Side-chain recognition between a minibinder and a polyketide cyclase

A loop tryptophan was the most distinctive residue of this site on a polyketide cyclase from Rhodococcus. With it came a nonpolar patch rich in proline and methionine, a strand of serine and threonines, and a helical aspartate. All structures and binding outcomes described here were predicted by computation, not measured.

Target sequence: MRAEREIEASADEVWNVLVDRESYPRWNPFVVSSTGPLTEGATITNVLSDTKGSTTTFTPTVLTVSKNREFRWKGKFWITGVFDGEHFFTIDPSGPGRVRLVQEEHFRGLAVPPMRSMLRKDTLAQFRAMNDALAHEVRVRSESATIVSEEN

Starting minibinder, 93 residues: SQDEEDIRYIRYAIIAARAFAADIDGYLYRARNLGDGKTPEGKYERSNLRNFARMFLRALKMWLPKAKKIHAEDARQLERLIRRFQRYLRELQ

Predicted structure:
Amino acid sequence: MRAEREIEASADEVWNVLVDRESYPRWNPFVVSSTGPLTEGATITNVLSDTKGSTTTFTPTVLTVSKNREFRWKGKFWITGVFDGEHFFTIDPSGPGRVRLVQEEHFRGLAVPPMRSMLRKDTLAQFRAMNDALAHEVRVRSESATIVSEEN
Amino acid sequence: SQDEEDIRYIRYAIIAARAFAADIDGYLYRARNLGDGKTPEGKYERSNLRNFARMFLRALKMWLPKAKKIHAEDARQLERLIRRFQRYLRELQ
Repeated sequence: MRAEREIEASADEVWNVLVDRESYPRWNPFVVSSTGPLTEGATITNVLSDTKGSTTTFTPTVLTVSKNREFRWKGKFWITGVFDGEHFFTIDPSGPGRVRLVQEEHFRGLAVPPMRSMLRKDTLAQFRAMNDALAHEVRVRSESATIVSEEN
Repeated sequence: SQDEEDIRYIRYAIIAARAFAADIDGYLYRARNLGDGKTPEGKYERSNLRNFARMFLRALKMWLPKAKKIHAEDARQLERLIRRFQRYLRELQ
């Protein structure tokens, strides 16, 4: 399951919002909380929300933290081999002053095939909502930085 | 054939739902008898179990009409699991 968003910003600007997990409760409609060490091999705690505000908590392992390029984690939703997945963000240059943010999930396990279409629909809606909110937050920070610079 | 593929997915859903029902039973037993069904890993938090139970209930209901057409025994198993998961959702509120 894959959702993309073009963002008129540098990779650094997008990355800084993506890894600023303390701000997630304010702007992120999908990952409402993410805590724990942002280091490869560490266990983090992610709280995911649906559109009705119902939350599910996961404790995945961080696989990749590649500044300005990729943030990835892997873990079970329930039992490894029955229902698990790998979730990642990539930031790809797509033109002058523009990047493509990709959010992707690979669901795996015995329970996935009978539920694949349902999982795809729900997951794509959440990814698009987060990608749009992240793009907006990048814009807000850029505008705030311009205002502060002009006043000084 | 499409029916053969659908039977495989129906049976995967049954197997997975039964395995998950065993985890819900364990949680409810611990909650009633020990005051907290939660594990250190957080996988058995009440909200997680409720959300996953809803997900399984949706999947079982989605496959029931097809199972009724192509395999009556699988349809009966789906109906039993649907009722079981409806009970779980009432208990996990």

The binder's first helix lay against target W78 and the stretch from L110 to P114. Its second helix met the target's S54 to F58 strand, along with F77, F83, P114, M115, M118 and D122. Each step was compared with the working design, the best variant up to that point, and substitutions were carried forward only where stated.

Step 1. Predicted affinity after A13P+D23K was reduced. In the first helix, K23 still lay against target W78 but lacked the aspartate's hydrogen bond to it. P13 kept the contact with target P114, while binder Y9 lost target P113 and binder F56 gained target W78. Proline may have distorted the helix, although neither substitution was tested alone.

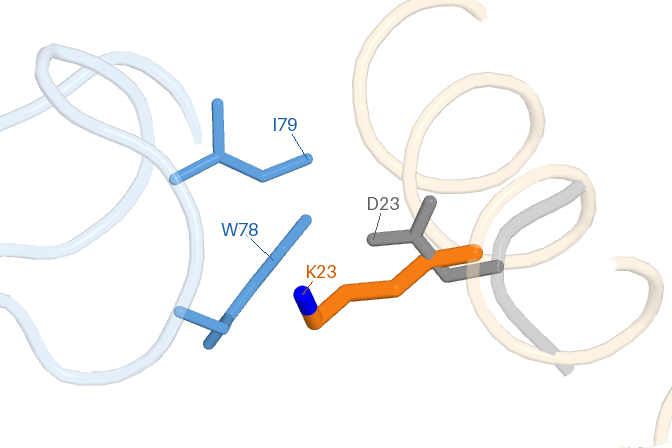
D23K beside target W78 and I79, with the old side chain gray, the new one orange and target residues blue. In every panel, a dashed line is a polar contact in that particular model; the description keeps to bonds found in a majority of the models.

Step 2. For N51K+R58Y, binding was expected to be far weaker than the working design's. In the second helix, N51 had hydrogen-bonded to target S54, T56 and the T55 backbone, and R58 had touched target M118 and formed a salt bridge with D122. The variant could not be placed reliably, so the loss of these polar links was only a plausible cause.

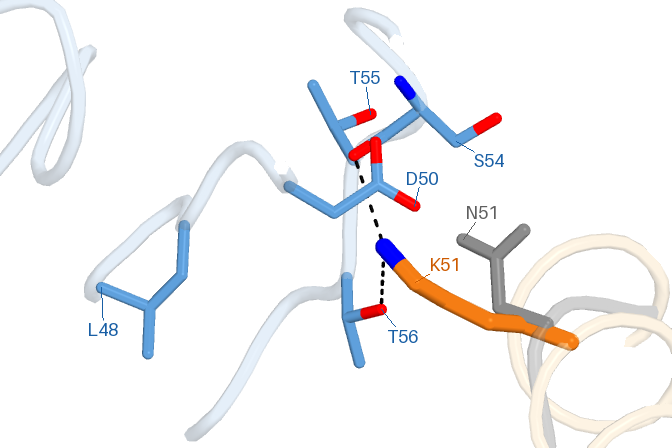
N51K with target S54, T55 and T56.

Step 3. Against the working design, I15F+M55F was predicted to give a much poorer binder. I15 had only grazed target L110, whereas M55 had sat among target F83, M115 and M118. No dependable complex emerged; a rigid ring may have fitted badly where flexible methionine had lain.

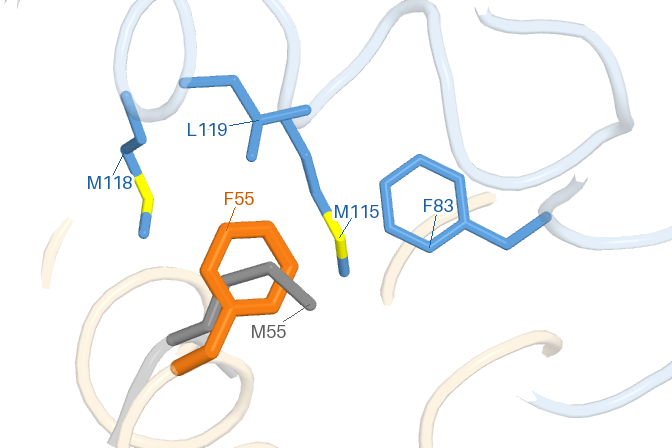
M55F among target F83, M115, M118 and L119.

Step 4. With Y9F+R58S, modelled binding was poorer. F9 retained target P113 but lost P114. S58 still touched target M118 but, being short and neutral, formed no salt bridge with D122. A new contact between binder F56 and target W78 apparently did not compensate.

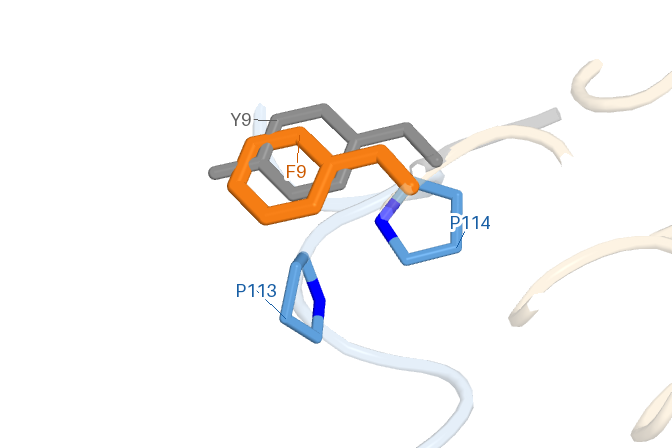
Y9F beside target P113 and P114.

Step 5. Computed affinity after E45H+W63I was sharply reduced. Of these second-helix residues, E45 had made no steady target contact, while W63 had rested on target P114 and hydrogen-bonded to its backbone. Isoleucine's side chain offered neither ring nor donor, making W63I the likelier cause, though the variant's placement was uncertain.

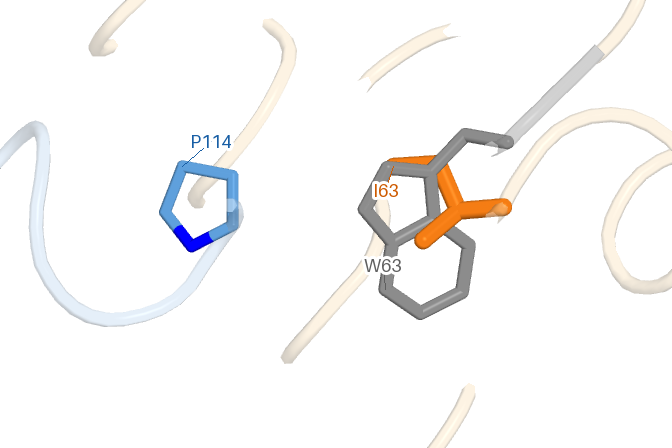
W63I beside target P114.

Step 6. For A19L+D23L, binding was expected to be stronger, and the variant became the working design. L23 gave up the hydrogen bond to target W78 but stayed against it; L19 only brushed target W78, I79 and V82. Binder I15 also gained contact with target L110, and binder F56 with target W78. A less polar helix face may have suited this hydrophobic loop.

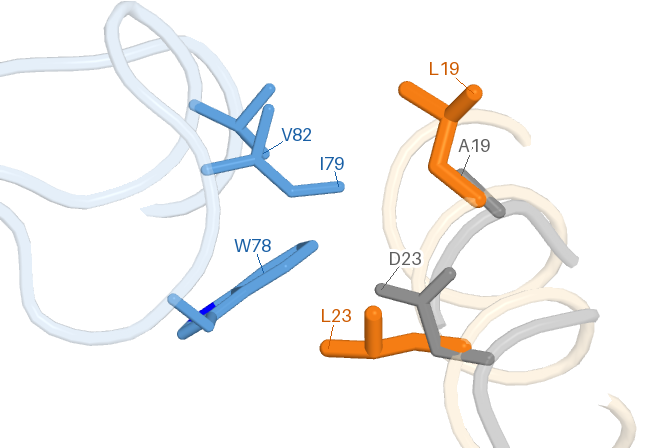
A19L+D23L with target W78, I79 and V82.

Step 7. N48Q+R58I was predicted to leave a far poorer binder. N48 had lain against target T56 and T57, hydrogen-bonding to the T57 backbone. Glutamine's extra methylene may have misplaced the amide, and isoleucine could not pair with target D122, but there was no trustworthy structure to confirm this reading.

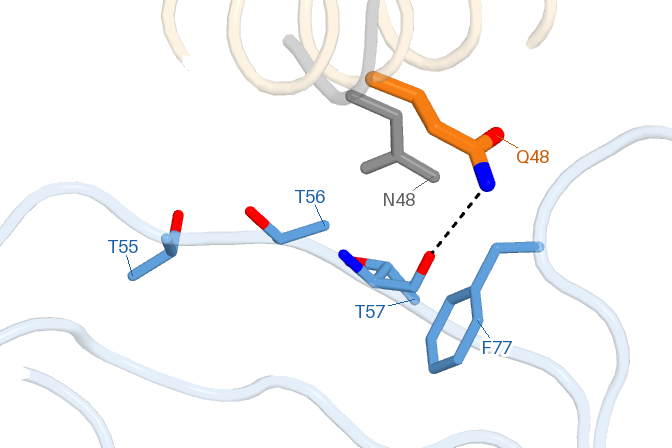
N48Q with target T55, T56, T57 and F77.

Step 8. With Y12V+L19Y, predicted binding was poorer. V12 still touched target L110 and P114, but Y19 found no steady partner, and binder I15 lost target L110. Valine's smaller surface and lower helix propensity may have loosened the first helix's fit.

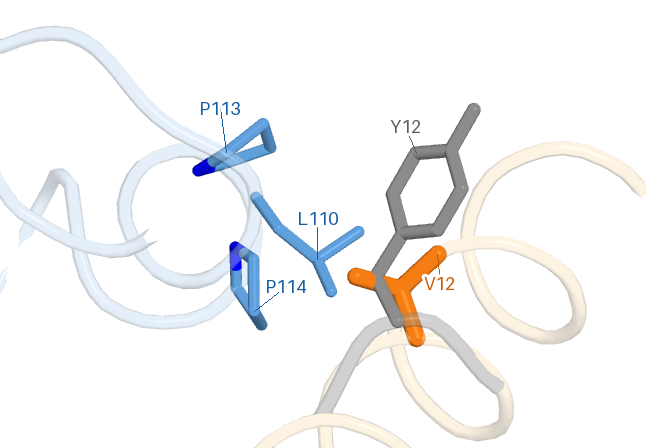
Y12V with target L110, P113 and P114.

Step 9. Modelled affinity after Y44H+R58Y was reduced. In the second helix, H44 scarcely reached target T57, on which tyrosine had rested. Y58 preserved the contact with target M118 but not the salt bridge to D122, suggesting, as in step 4, that packing alone did not replace arginine.

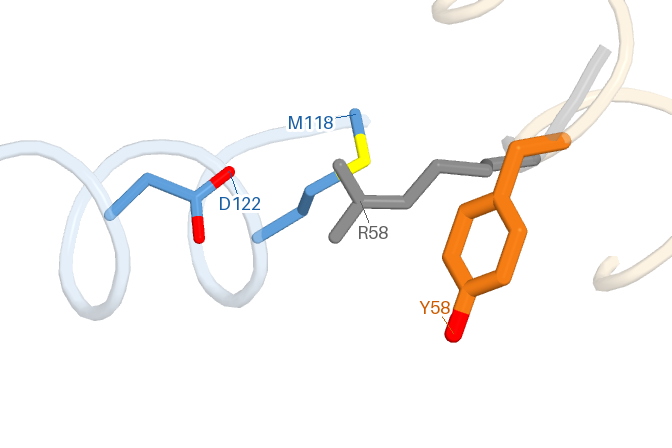
R58Y beside target M118 and D122.

Step 10. For A13M+F56K, binding was expected to be much weaker. A13 had sat against target P114, and F56 had spanned target W78 and M115. Methionine might have crowded the proline, or lysine brought a charge into nonpolar surroundings; the bound arrangement was too uncertain to tell.

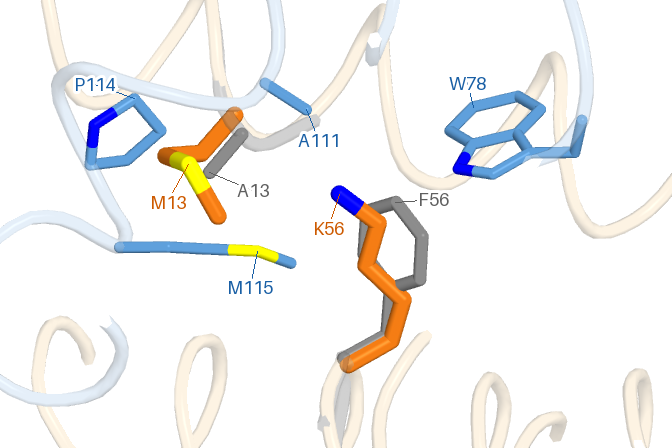
A13M+F56K laid onto the earlier design's pose, with target W78, A111, P114 and M115.

Step 11. Against the working design, Y9E+N51H was predicted to give a poorer binder. E9 only skimmed target P113 and P114. H51 touched target T56 but made none of asparagine's hydrogen bonds to the strand. The compact amide, both donor and acceptor, probably matched those hydroxyl and backbone groups better.

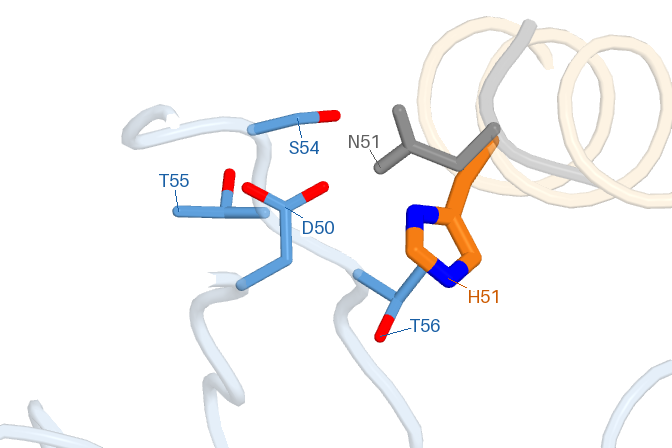
N51H with target D50, S54, T55 and T56.

Step 12. With N48A+R58K, computed binding was far poorer. Alanine could not supply N48's side-chain hydrogen bond to the target T57 backbone, and lysine kept the charge of R58 without its reach or forked geometry. With no reliable model of the complex, either change could have been responsible.

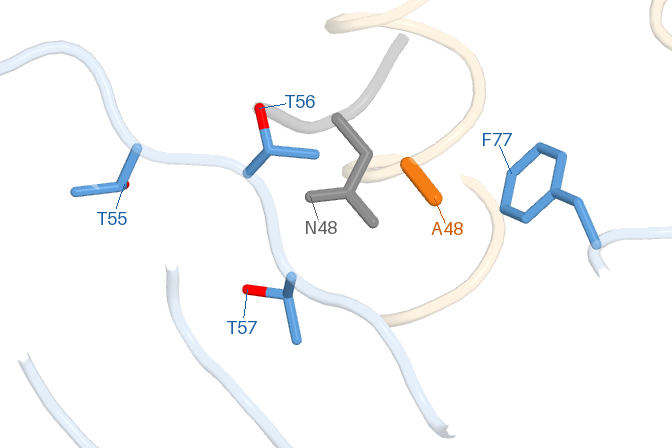
N48A with target T55, T56, T57 and F77.

Step 13. Predicted affinity after Y44T+A59M was improved, and both substitutions entered the working design. T44 maintained the contact with target T57. Where A59 had touched only target M115, M59 reached P114 as well. The long, flexible side chain plausibly covered more of this nonpolar patch, although its share of the gain was not isolated.

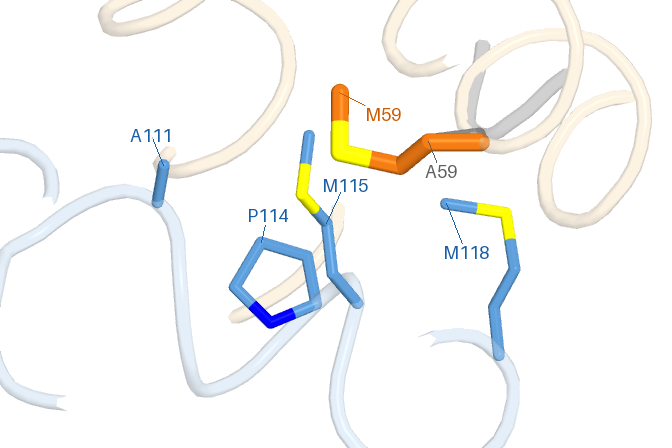
A59M among target A111, P114, M115 and M118.

Step 14. For N48T+W63A, binding was expected to be far weaker than the working design's. The pair replaced side chains that had hydrogen-bonded to the target backbone at T57 and P114, respectively. Threonine may have been too short, and alanine lacked the indole altogether. No credible binding geometry was obtained.

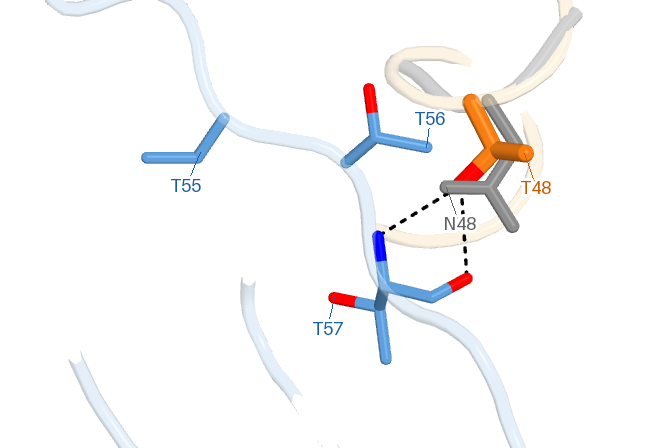
N48T with target T55, T56 and T57.

Step 15. A16T+L23E was predicted to leave binding about unchanged, and was not retained. T16 added target L110 to its contact with A111, while binder Y12 and I15 both lost that leucine. E23 hardly met target W78. Gains and losses may have offset each other, but the contacts did not clearly explain the tie.

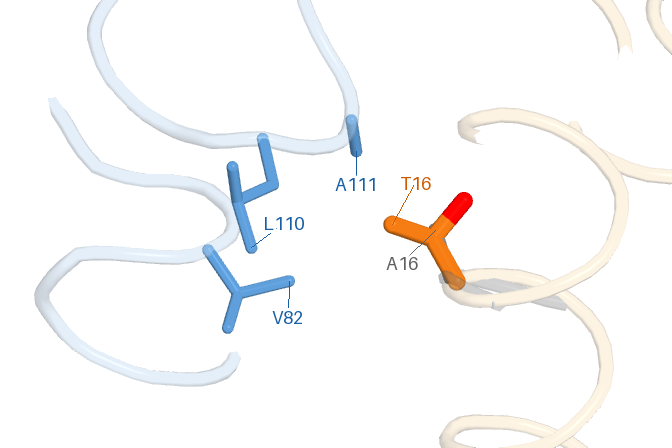
A16T with target V82, L110 and A111.

Step 16. With Y9W+F52I, modelled binding was comparable, and the working design stood. W9 covered target P113 and P114 as tyrosine had. F52 had contacted target T56, F58, F77, W78 and F83, whereas I52 merely grazed F77 and W78. The contacts left it unclear why so much lost packing carried no evident net cost.

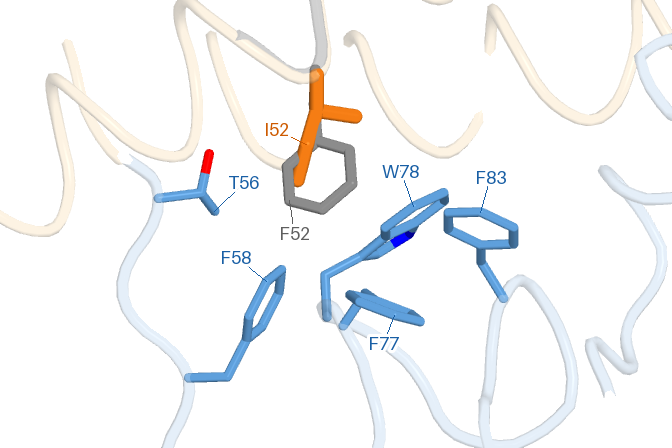
F52I among target T56, F58, F77, W78 and F83.

Step 17. Computed affinity after Y9L+S47Q was improved, and both substitutions were kept. L9 held target P113 but gave up P114. In the second helix, Q47 preserved serine's hydrogen bond to the target T55 backbone and also bonded to that threonine's side chain. The longer amide may have contributed, as may leucine's preference for helices.

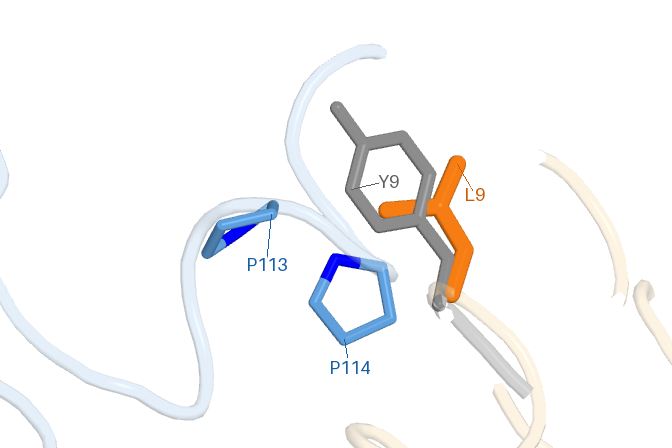
Y9L beside target P113 and P114.

The best design overall carried Y9L+A19L+D23L+Y44T+S47Q+A59M. It was predicted to bind far better than the start, with a confidently modelled interface.

Final sequence: SQDEEDIRLIRYAIIAARLFAALIDGYLYRARNLGDGKTPEGKTERQNLRNFARMFLRMLKMWLPKAKKIHAEDARQLERLIRRFQRYLRELQ

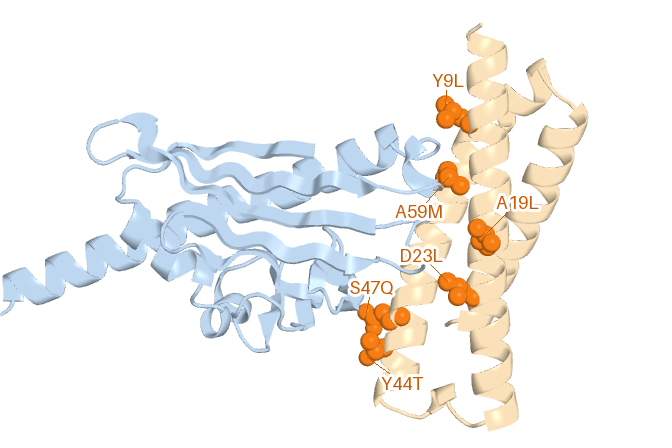
The final complex, with the target pale blue, the binder pale orange and side chains that differ from the start as orange spheres.

The predictions favored a binder that combined hydrogen bonds along the target strand with nonpolar cover over its loops, although paired substitutions made each position's preference an inference. Amides at binder positions 47, 48 and 51 suited target S54 to T57. Binder R58 supplied the salt bridge to target D122, and binder W63 both a ring and a hydrogen bond for target P114. Binder M55, F56 and M59 gathered around target M115, while binder F20 and L23 met target W78 and binder Y12 lay on target L110 and P114.

There was more latitude at binder position 9, where leucine, tyrosine and tryptophan all served, and at 16, 23 and 52. The predictions argued against replacing binder N48, N51, R58 or W63, even conservatively, and for caution with a ring at 55, a charge at 56, or proline or added bulk at 13.